Researcher: The target is a FERM domain-containing protein from Amoebozoa, possibly just one domain of it: MAALVLRIKFPPTYPLIYKTLRIDANLTVHEAVLFIAETLNIPNDAGIGLYLPDEKRWLDDNSLLNTYESLQDVEHIEYKSRTGGGSAPSTRNTSDSSSCCIIL

The starting design is an 81-residue minibinder: GPPFNEEEIERIFFALDDIILAVIETGDEEGALRKFIEEYRKYKDSPNLMYVLQQLLLNSPEWQRYVKLFYREAAAAEAAN

Modelled complex:
């Protein structure tokens, strides 16, 4: 039974910074996301994926974890939303950015 | 909020998490405790150590069990000096 031991970093809104899990390497990335969410009892929003910060890339949802050889060596991976995740934070409604827009 | 040094927090977290992972997989509690005491001594004067211990306590019950055991033993060892 092939397993990967992965340290997973979570977004700042989550109660955990990191969690280390043993994950079946024969899962697809999407199946791994579901496993992580179920195991930790956390939300699995649409657009959640796994990100490799050292390679600055997202893992493909339909690929098996074992196709990514670097997963055996990484310090951590990131569990976060792809949707809007590549852009700047949401508009600054609570910051002075919203005030800036209204000045006009 | 905790004293801020993200690099130190990550360094401490990864070191202690690796020790706990190793004892879960090997059952070698005595070896893990020795390594934990070594890390405790490195960081005992840093507020970031307590922050990391709090974060590890939020993990699964197995992490919580080892964090409590090893911290108690490390603190006792330092107090005896």
């Amino acid at each position: 039974m092939a397993a990967l031991v992965l340290r997973i970093k979570f977004p700042p809104t989550y109660p955990l910074i990191y969690k280390t899990l043993r994950i079946d390497a024969n899962l697809t990335v999407h199946e791994a996301v579901l496993f992580i969410a179920e195991t930790l009892n956390i939300p699995n929003d649409a657009g959640i994926g796994l990100y490799l910060p050292d390679e600055k890339r997202w893992l493909d949802d339909n690929s098996l974890l074992n196709t990514y050889e670097s997963l055996q060596d990484v310090e951590h991976i990131e569990y976060k939303s792809r949707t809007g995740g590549g852009s700047a934070p949401s508009t600054r409604n609570t910051s002075d950015s919203s005030s800036c827009c209204i000045i006009l | 909020g905790p004293p801020f040094n993200e690099e130190e927090i990550e360094r401490i977290f990864f070191a202690l998490d690796d020790i706990i992972l190793a004892v879960i997989e090997t059952g070698d509690e005595e070896g893990a405790l020795r390594k934990f005491i070594e890390e405790y001594r490195k960081y005992k004067d840093s507020p970031n150590l307590m922050y990391v211990l709090q974060q590890l306590l939020l993990n699964s019950p197995e992490w919580q069990r080892y964090v409590k055991l090893f911290y108690r033993e490390a603190a006792a060892a330092e107090a005896a000096n």

Modeller: All structures and binding outcomes here are computed predictions, not measurements.

Researcher: The first step is D18E. Does this variant bind more or less avidly than the starting design?

Modeller: Less avidly, by prediction. D18, in the binder's first helix, forms a salt bridge with R7 on a target strand. Glutamate keeps the charge but is one carbon longer, and the variant has no reliable placement on the target, so reach may matter as well as charge. The starting design remains the template, meaning the best design so far, on which each step builds.

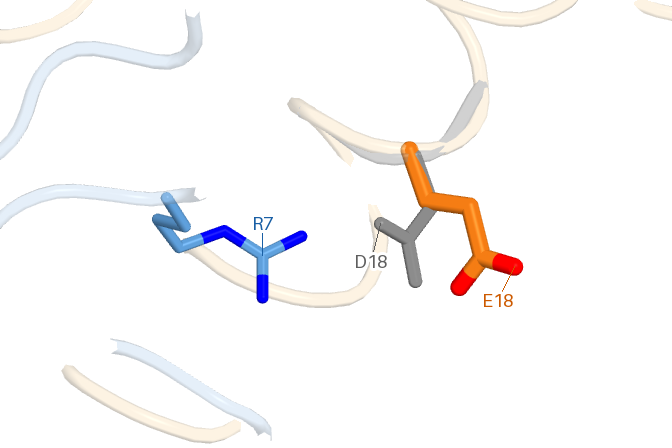
D18E near target R7, with the variant laid onto the earlier pose, the old side chain gray, the new one orange and target residues blue. Each close-up shows one of several predicted models, with close polar atoms joined by dashes; some don't hold up in repeat predictions, and the text doesn't count them.

Researcher: With E10A and E25A together, is binding tightened or loosened?

Modeller: Seemingly neither, in the model. Both lie in helix 1. E10 hydrogen-bonds to target Y18 and packs against it, while alanine keeps only the packing. E25 loses its salt bridge to target R22, and the binder shifts. Those two polar links appear dispensable, though the substitutions could offset each other. Neither is kept.

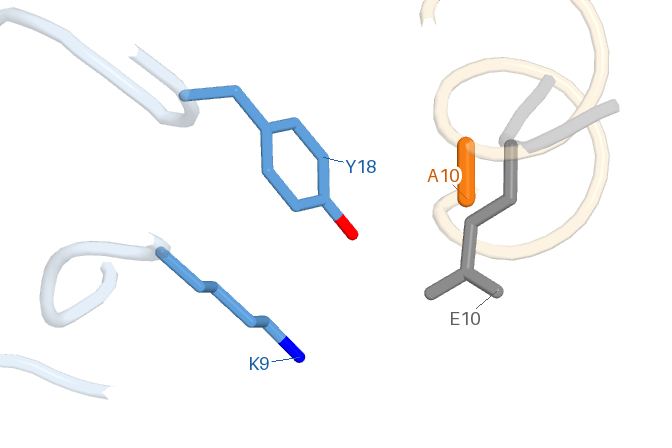
E10A with target K9 and Y18.

Researcher: Does F14N with S60P reduce binding?

Modeller: Yes, it is predicted to. F14, in helix 1, rests against target R7, Y18 and E75, whereas the loop residue S60 only grazes target K19. The variant's position on the target becomes uncertain. Asparagine cannot replace a broad aromatic face, and proline may constrain the loop, so either could be responsible. The template stays.

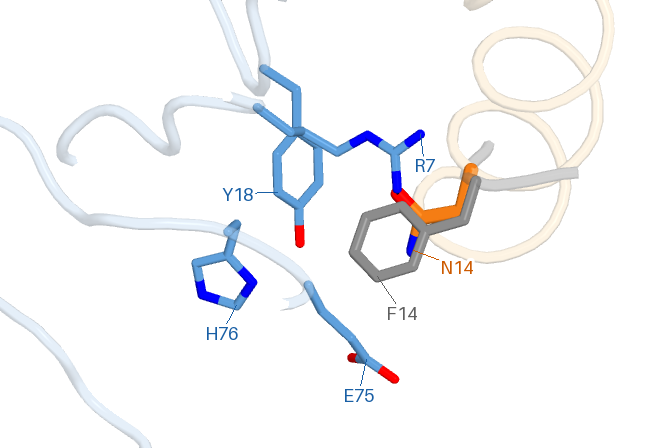
F14N with target R7, Y18, E75 and H76.

Researcher: Where does E10Q stand relative to the template?

Modeller: Ahead of it in predicted binding. Glutamine keeps both the hydrogen bond and the packing with target Y18, and binder F14 now also touches target H76. A neutral amide of the same length may sit more comfortably here than a carboxylate, though that is an inference. E10Q joins the template.

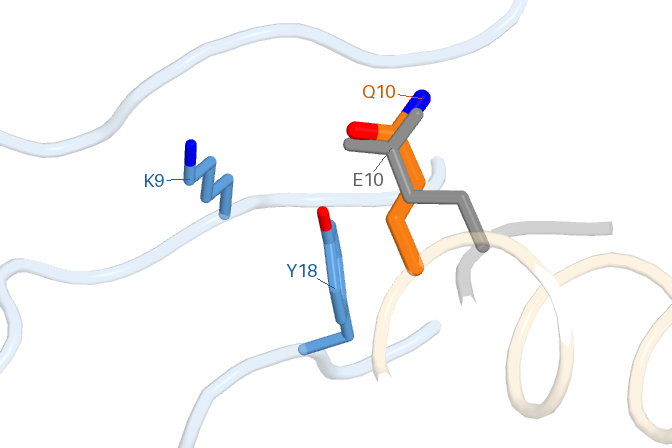
E10Q with target K9 and Y18.

Researcher: Is K42E a gain, a loss or neutral for binding?

Modeller: A predicted loss. K42, in helix 2, has no lasting contact with the target, yet reversing its charge leaves the docking unresolved. The contacts don't explain this, and lysine stays.

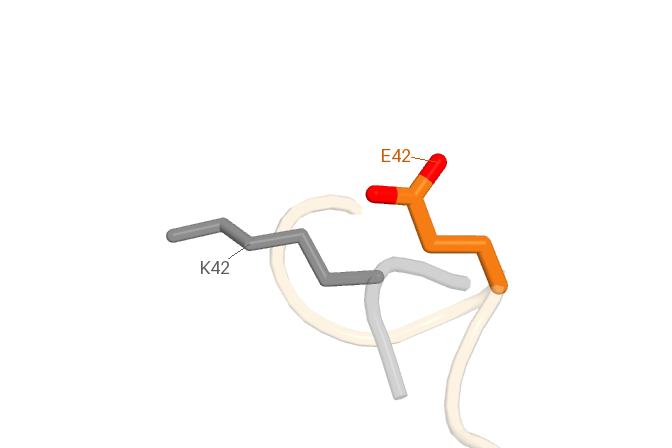
K42E laid onto the earlier pose, with no target residue close enough to draw.

Researcher: How would you describe the impact of Q55N?

Modeller: Most likely negligible for predicted binding. Q55, in helix 3, hydrogen-bonds to the backbone of I17 in a target loop. The shorter asparagine packs against I17 and bonds to the backbone of target Y18 instead, while binder I9 also meets I17. One backbone bond seems to stand in for the other. The template keeps glutamine.

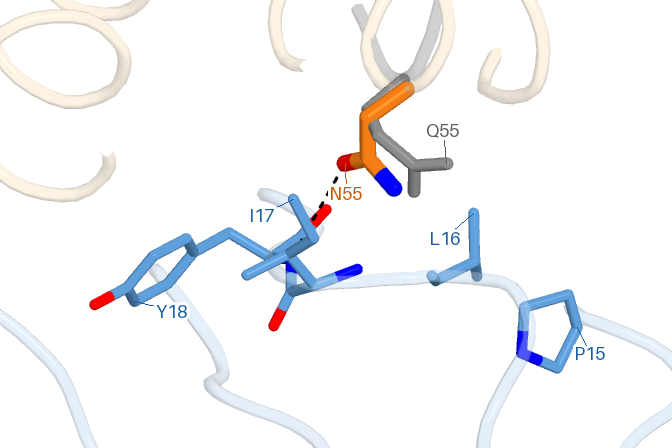
Q55N with target P15, L16, I17 and Y18.

Researcher: Does Q55F bind more or less avidly than the template?

Modeller: Less avidly, the prediction says. Phenylalanine cannot make the side-chain hydrogen bond to target I17's backbone, and no convincing bound arrangement emerges. Since either amide works, this position probably needs a polar partner for the target's main chain, and the ring may also be too bulky. It is dropped.

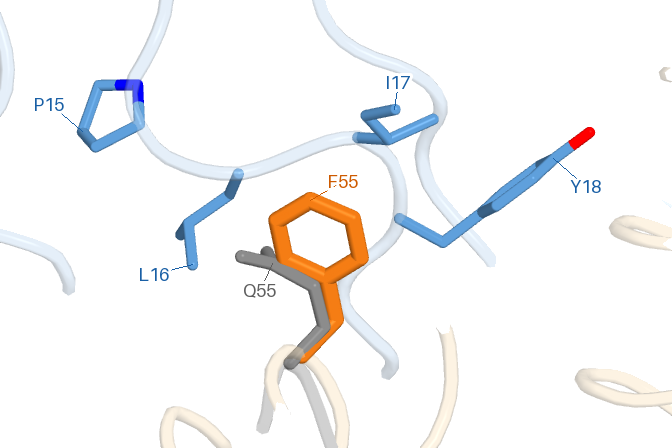
Q55F with target P15, L16, I17 and Y18.

Researcher: With L57M, is binding tightened or loosened?

Modeller: Tightened greatly, by the look of the model. Neither leucine nor methionine at this helix 3 position holds a contact with the target. However, neighbouring L58 now packs against target L16, while binder Y51 leaves target I17 and binder N59 stops packing against target K19. The flexible methionine may let the helix settle differently, bringing two leucines together. L57M enters the template.

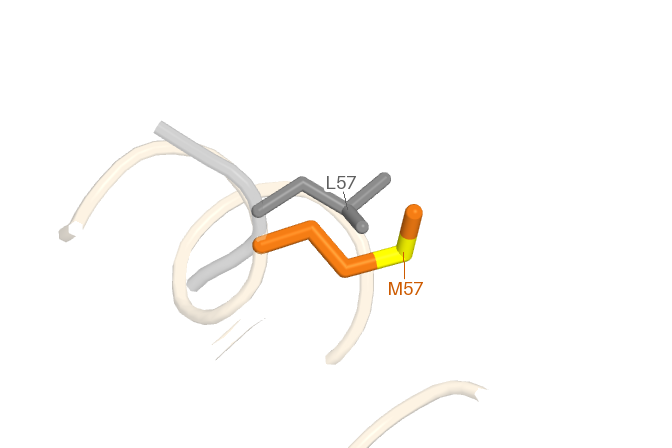
L57M, with no target residue close enough to draw.

Researcher: Does L58K reduce binding?

Modeller: Yes, sharply, as computed. The packing against target L16 disappears and the binder shifts. Position 58 makes a backbone hydrogen bond with target K19, and binder N59 packs against K19 again, but these evidently do not compensate. A charged side chain is presumably a poor partner for the target's leucine. L58 stays.

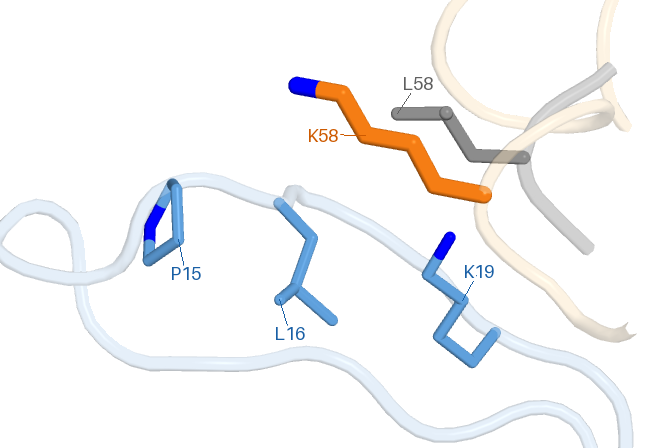
L58K with target P15, L16 and K19.

Researcher: Where does F13Y with F14M stand against the template?

Modeller: Far behind in predicted binding. In helix 1, tyrosine retains F13's packing against target R7 and Y18 and adds a hydrogen bond to target T20. Methionine keeps F14's contacts except target H76. The binder moves, however, and although its I9 reaches target I17, Q55 loses I17 and L58 loses target L16. Disturbing the phenylalanine pair seems to dislodge helix 3, but I cannot say which substitution does it. Both are discarded.

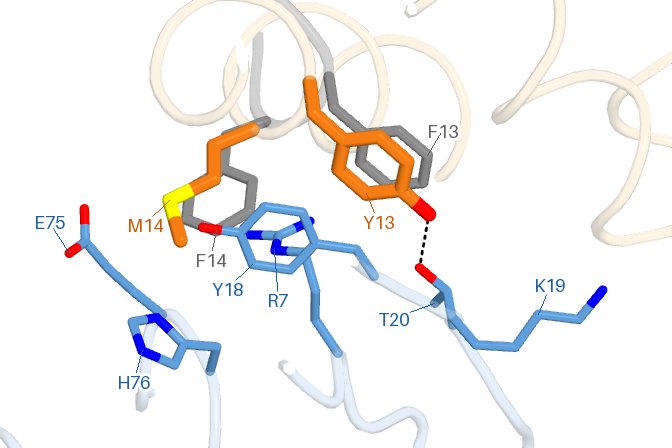
F13Y and F14M with target R7, Y18, K19, T20, E75 and H76.

Researcher: Is Q10I with F14A a gain, a loss or neutral?

Modeller: A large predicted loss. Isoleucine cannot form Q10's hydrogen bond to target Y18, and alanine removes the ring lying against target R7, Y18, E75 and H76. No dependable complex results. This step cannot separate the two effects, and the template is unchanged.

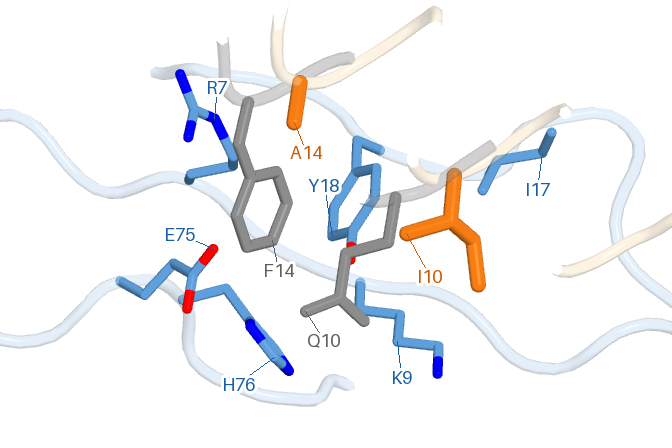
Q10I and F14A with target R7, K9, I17, Y18, E75 and H76.

Researcher: What is the impact of I24D?

Modeller: Strongly negative, the model suggests. I24, late in helix 1, only brushes target R22. Aspartate might in principle pair with that arginine, but the variant finds no settled position. So slight a contact hardly explains this; perhaps isoleucine supports the binder's own fold, and aspartate is also a poor helix former. I24 stays.

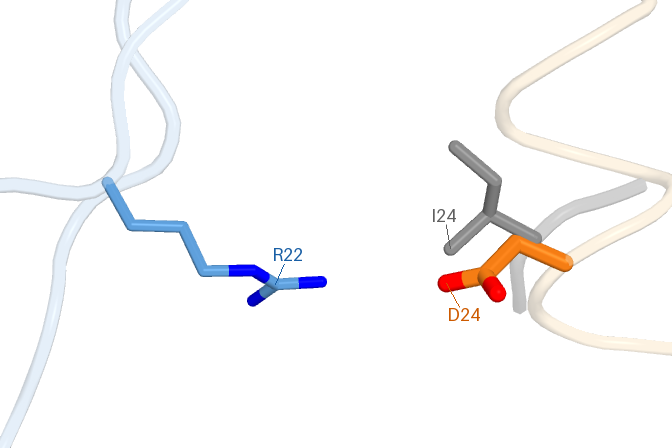
I24D with target R22.

Researcher: Does L58Y bind more or less avidly than the template?

Modeller: Much less avidly, as modelled. Like lysine, tyrosine gives up the packing against target L16 and leaves a backbone hydrogen bond with target K19. Binder Q55 also stops packing against target I17. Both replacements are longer than leucine and have polar tips, so a compact nonpolar side chain seems to suit this spot. Leucine is retained.

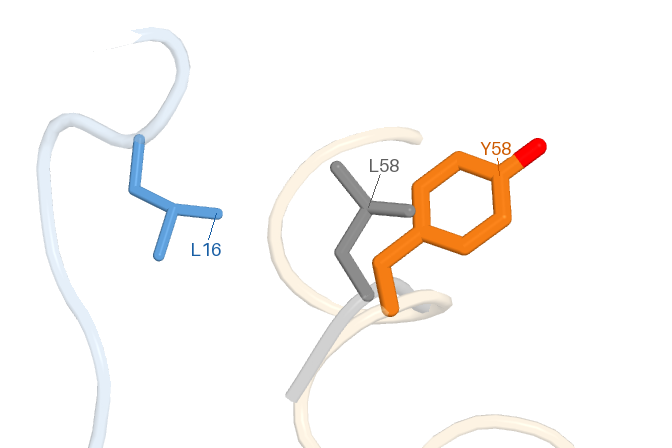
L58Y with target L16.

Researcher: With Q55V, is binding tightened or loosened?

Modeller: Loosened considerably, going by the prediction. In this template, Q55 packs against target L16 and I17 and hydrogen-bonds to I17's backbone. With valine, the model cannot place the binder with confidence. A small nonpolar residue fares poorly, as the large one did, which points to the missing amide more than to bulk. Q55 stays.

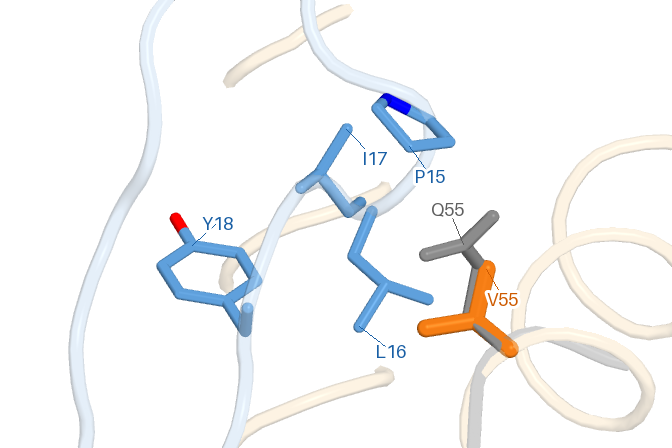
Q55V laid onto the earlier pose, with target P15, L16, I17 and Y18.

Researcher: Does F14A on its own reduce binding?

Modeller: Yes, the predicted drop is large. A methyl group cannot span target R7, Y18, E75 and H76 as the ring does, and no well-defined complex remains. F14A is therefore enough to account for the loss seen with Q10I, whose own effect remains unknown. The template keeps F14.

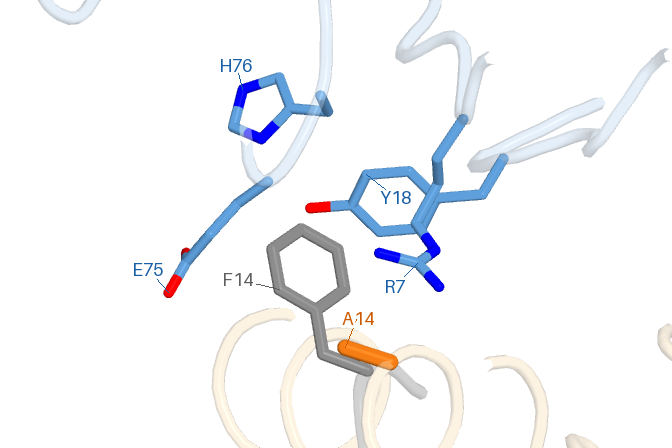
F14A with target R7, Y18, E75 and H76.

Researcher: Where does F14I stand relative to the template?

Modeller: Far behind, by prediction. Isoleucine still meets target R7 and E75 but misses Y18 and H76, and binder Q55 loses both its bond and its packing with target I17. Hydrophobicity alone appears insufficient, and the ring's flat, wide shape probably helps align the whole interface. The substitution is dropped.

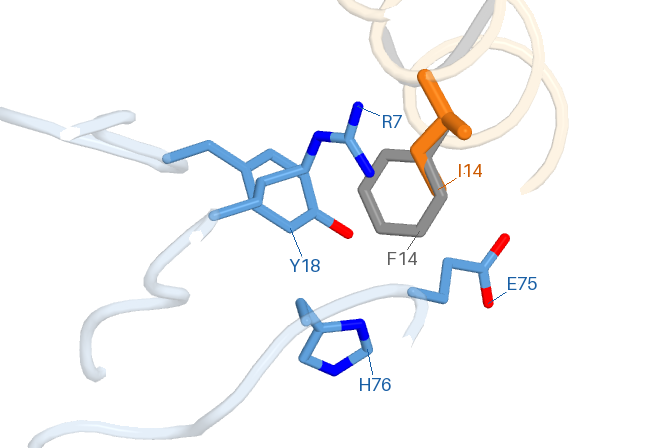
F14I with target R7, Y18, E75 and H76.

Researcher: Is A15P with L69K a gain, a loss or neutral?

Modeller: A predicted gain. Position 15 in helix 1 and position 69 in helix 4 make no sustained target contact before or after. Binder Y51 regains target I17, while Q10 loses its contacts with target Y18, and L21 loses target T20. Proline could bend the helix and lysine adds a charge, but the contacts don't explain the improvement, and neither can be credited alone. Both enter the template.

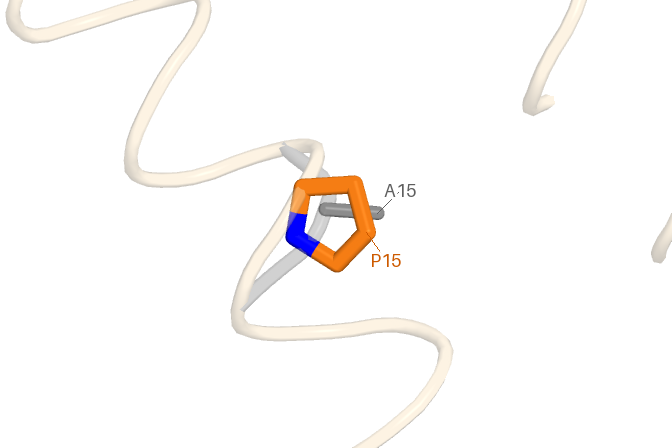
A15P, with no target residue close enough to draw.

Researcher: Which design is best overall?

Modeller: That last template, carrying E10Q, A15P, L57M and L69K. It is predicted to bind far better than the start, with a confidently modelled interface.

Its sequence is: GPPFNEEEIQRIFFPLDDIILAVIETGDEEGALRKFIEEYRKYKDSPNLMYVLQQLMLNSPEWQRYVKKFYREAAAAEAAN

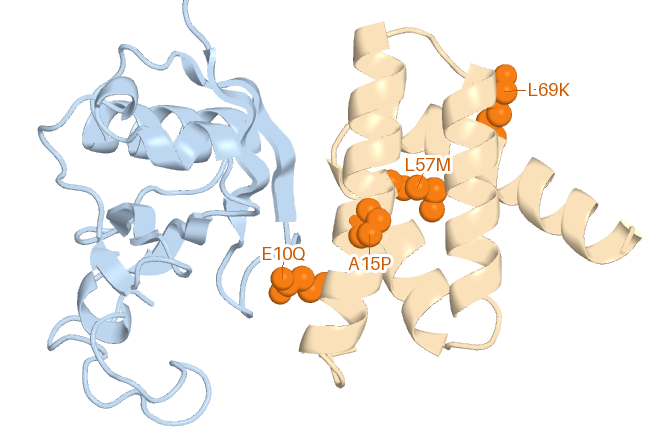
The whole final complex, with the target pale blue, the binder pale orange and side chains that differ from the start as orange spheres.

Researcher: What does this target want from a binder?

Modeller: The predictions favor a helix laid against the target's strands, with binder F13 and F14 covering target R7 and Y18, and F14's ring extending to E75 and H76. Binder D17 and D18 both form salt bridges with R7, with aspartate preferred to glutamate at 18, and D17 also hydrogen-bonds to target T20. Around them, binder E6 pairs with target K9, L21 packs against target V5, and W63 against T20.

From helix 3, they favor an amide at 55 to bond with the backbone around target I17, and leucine at 58 against target L16. Binder Y51 adds packing against I17, and N59 a backbone hydrogen bond with target K19.

They disfavor replacing the ring at 14 with a small or branched side chain, nonpolar residues at 55, long polar-tipped ones at 58, and acidic ones at 24 or 42. The polar links from binder positions 10 and 25 look expendable. Positions away from the interface deserve attention too, since the largest predicted gain comes from methionine at 57, which has no steady target contact of its own.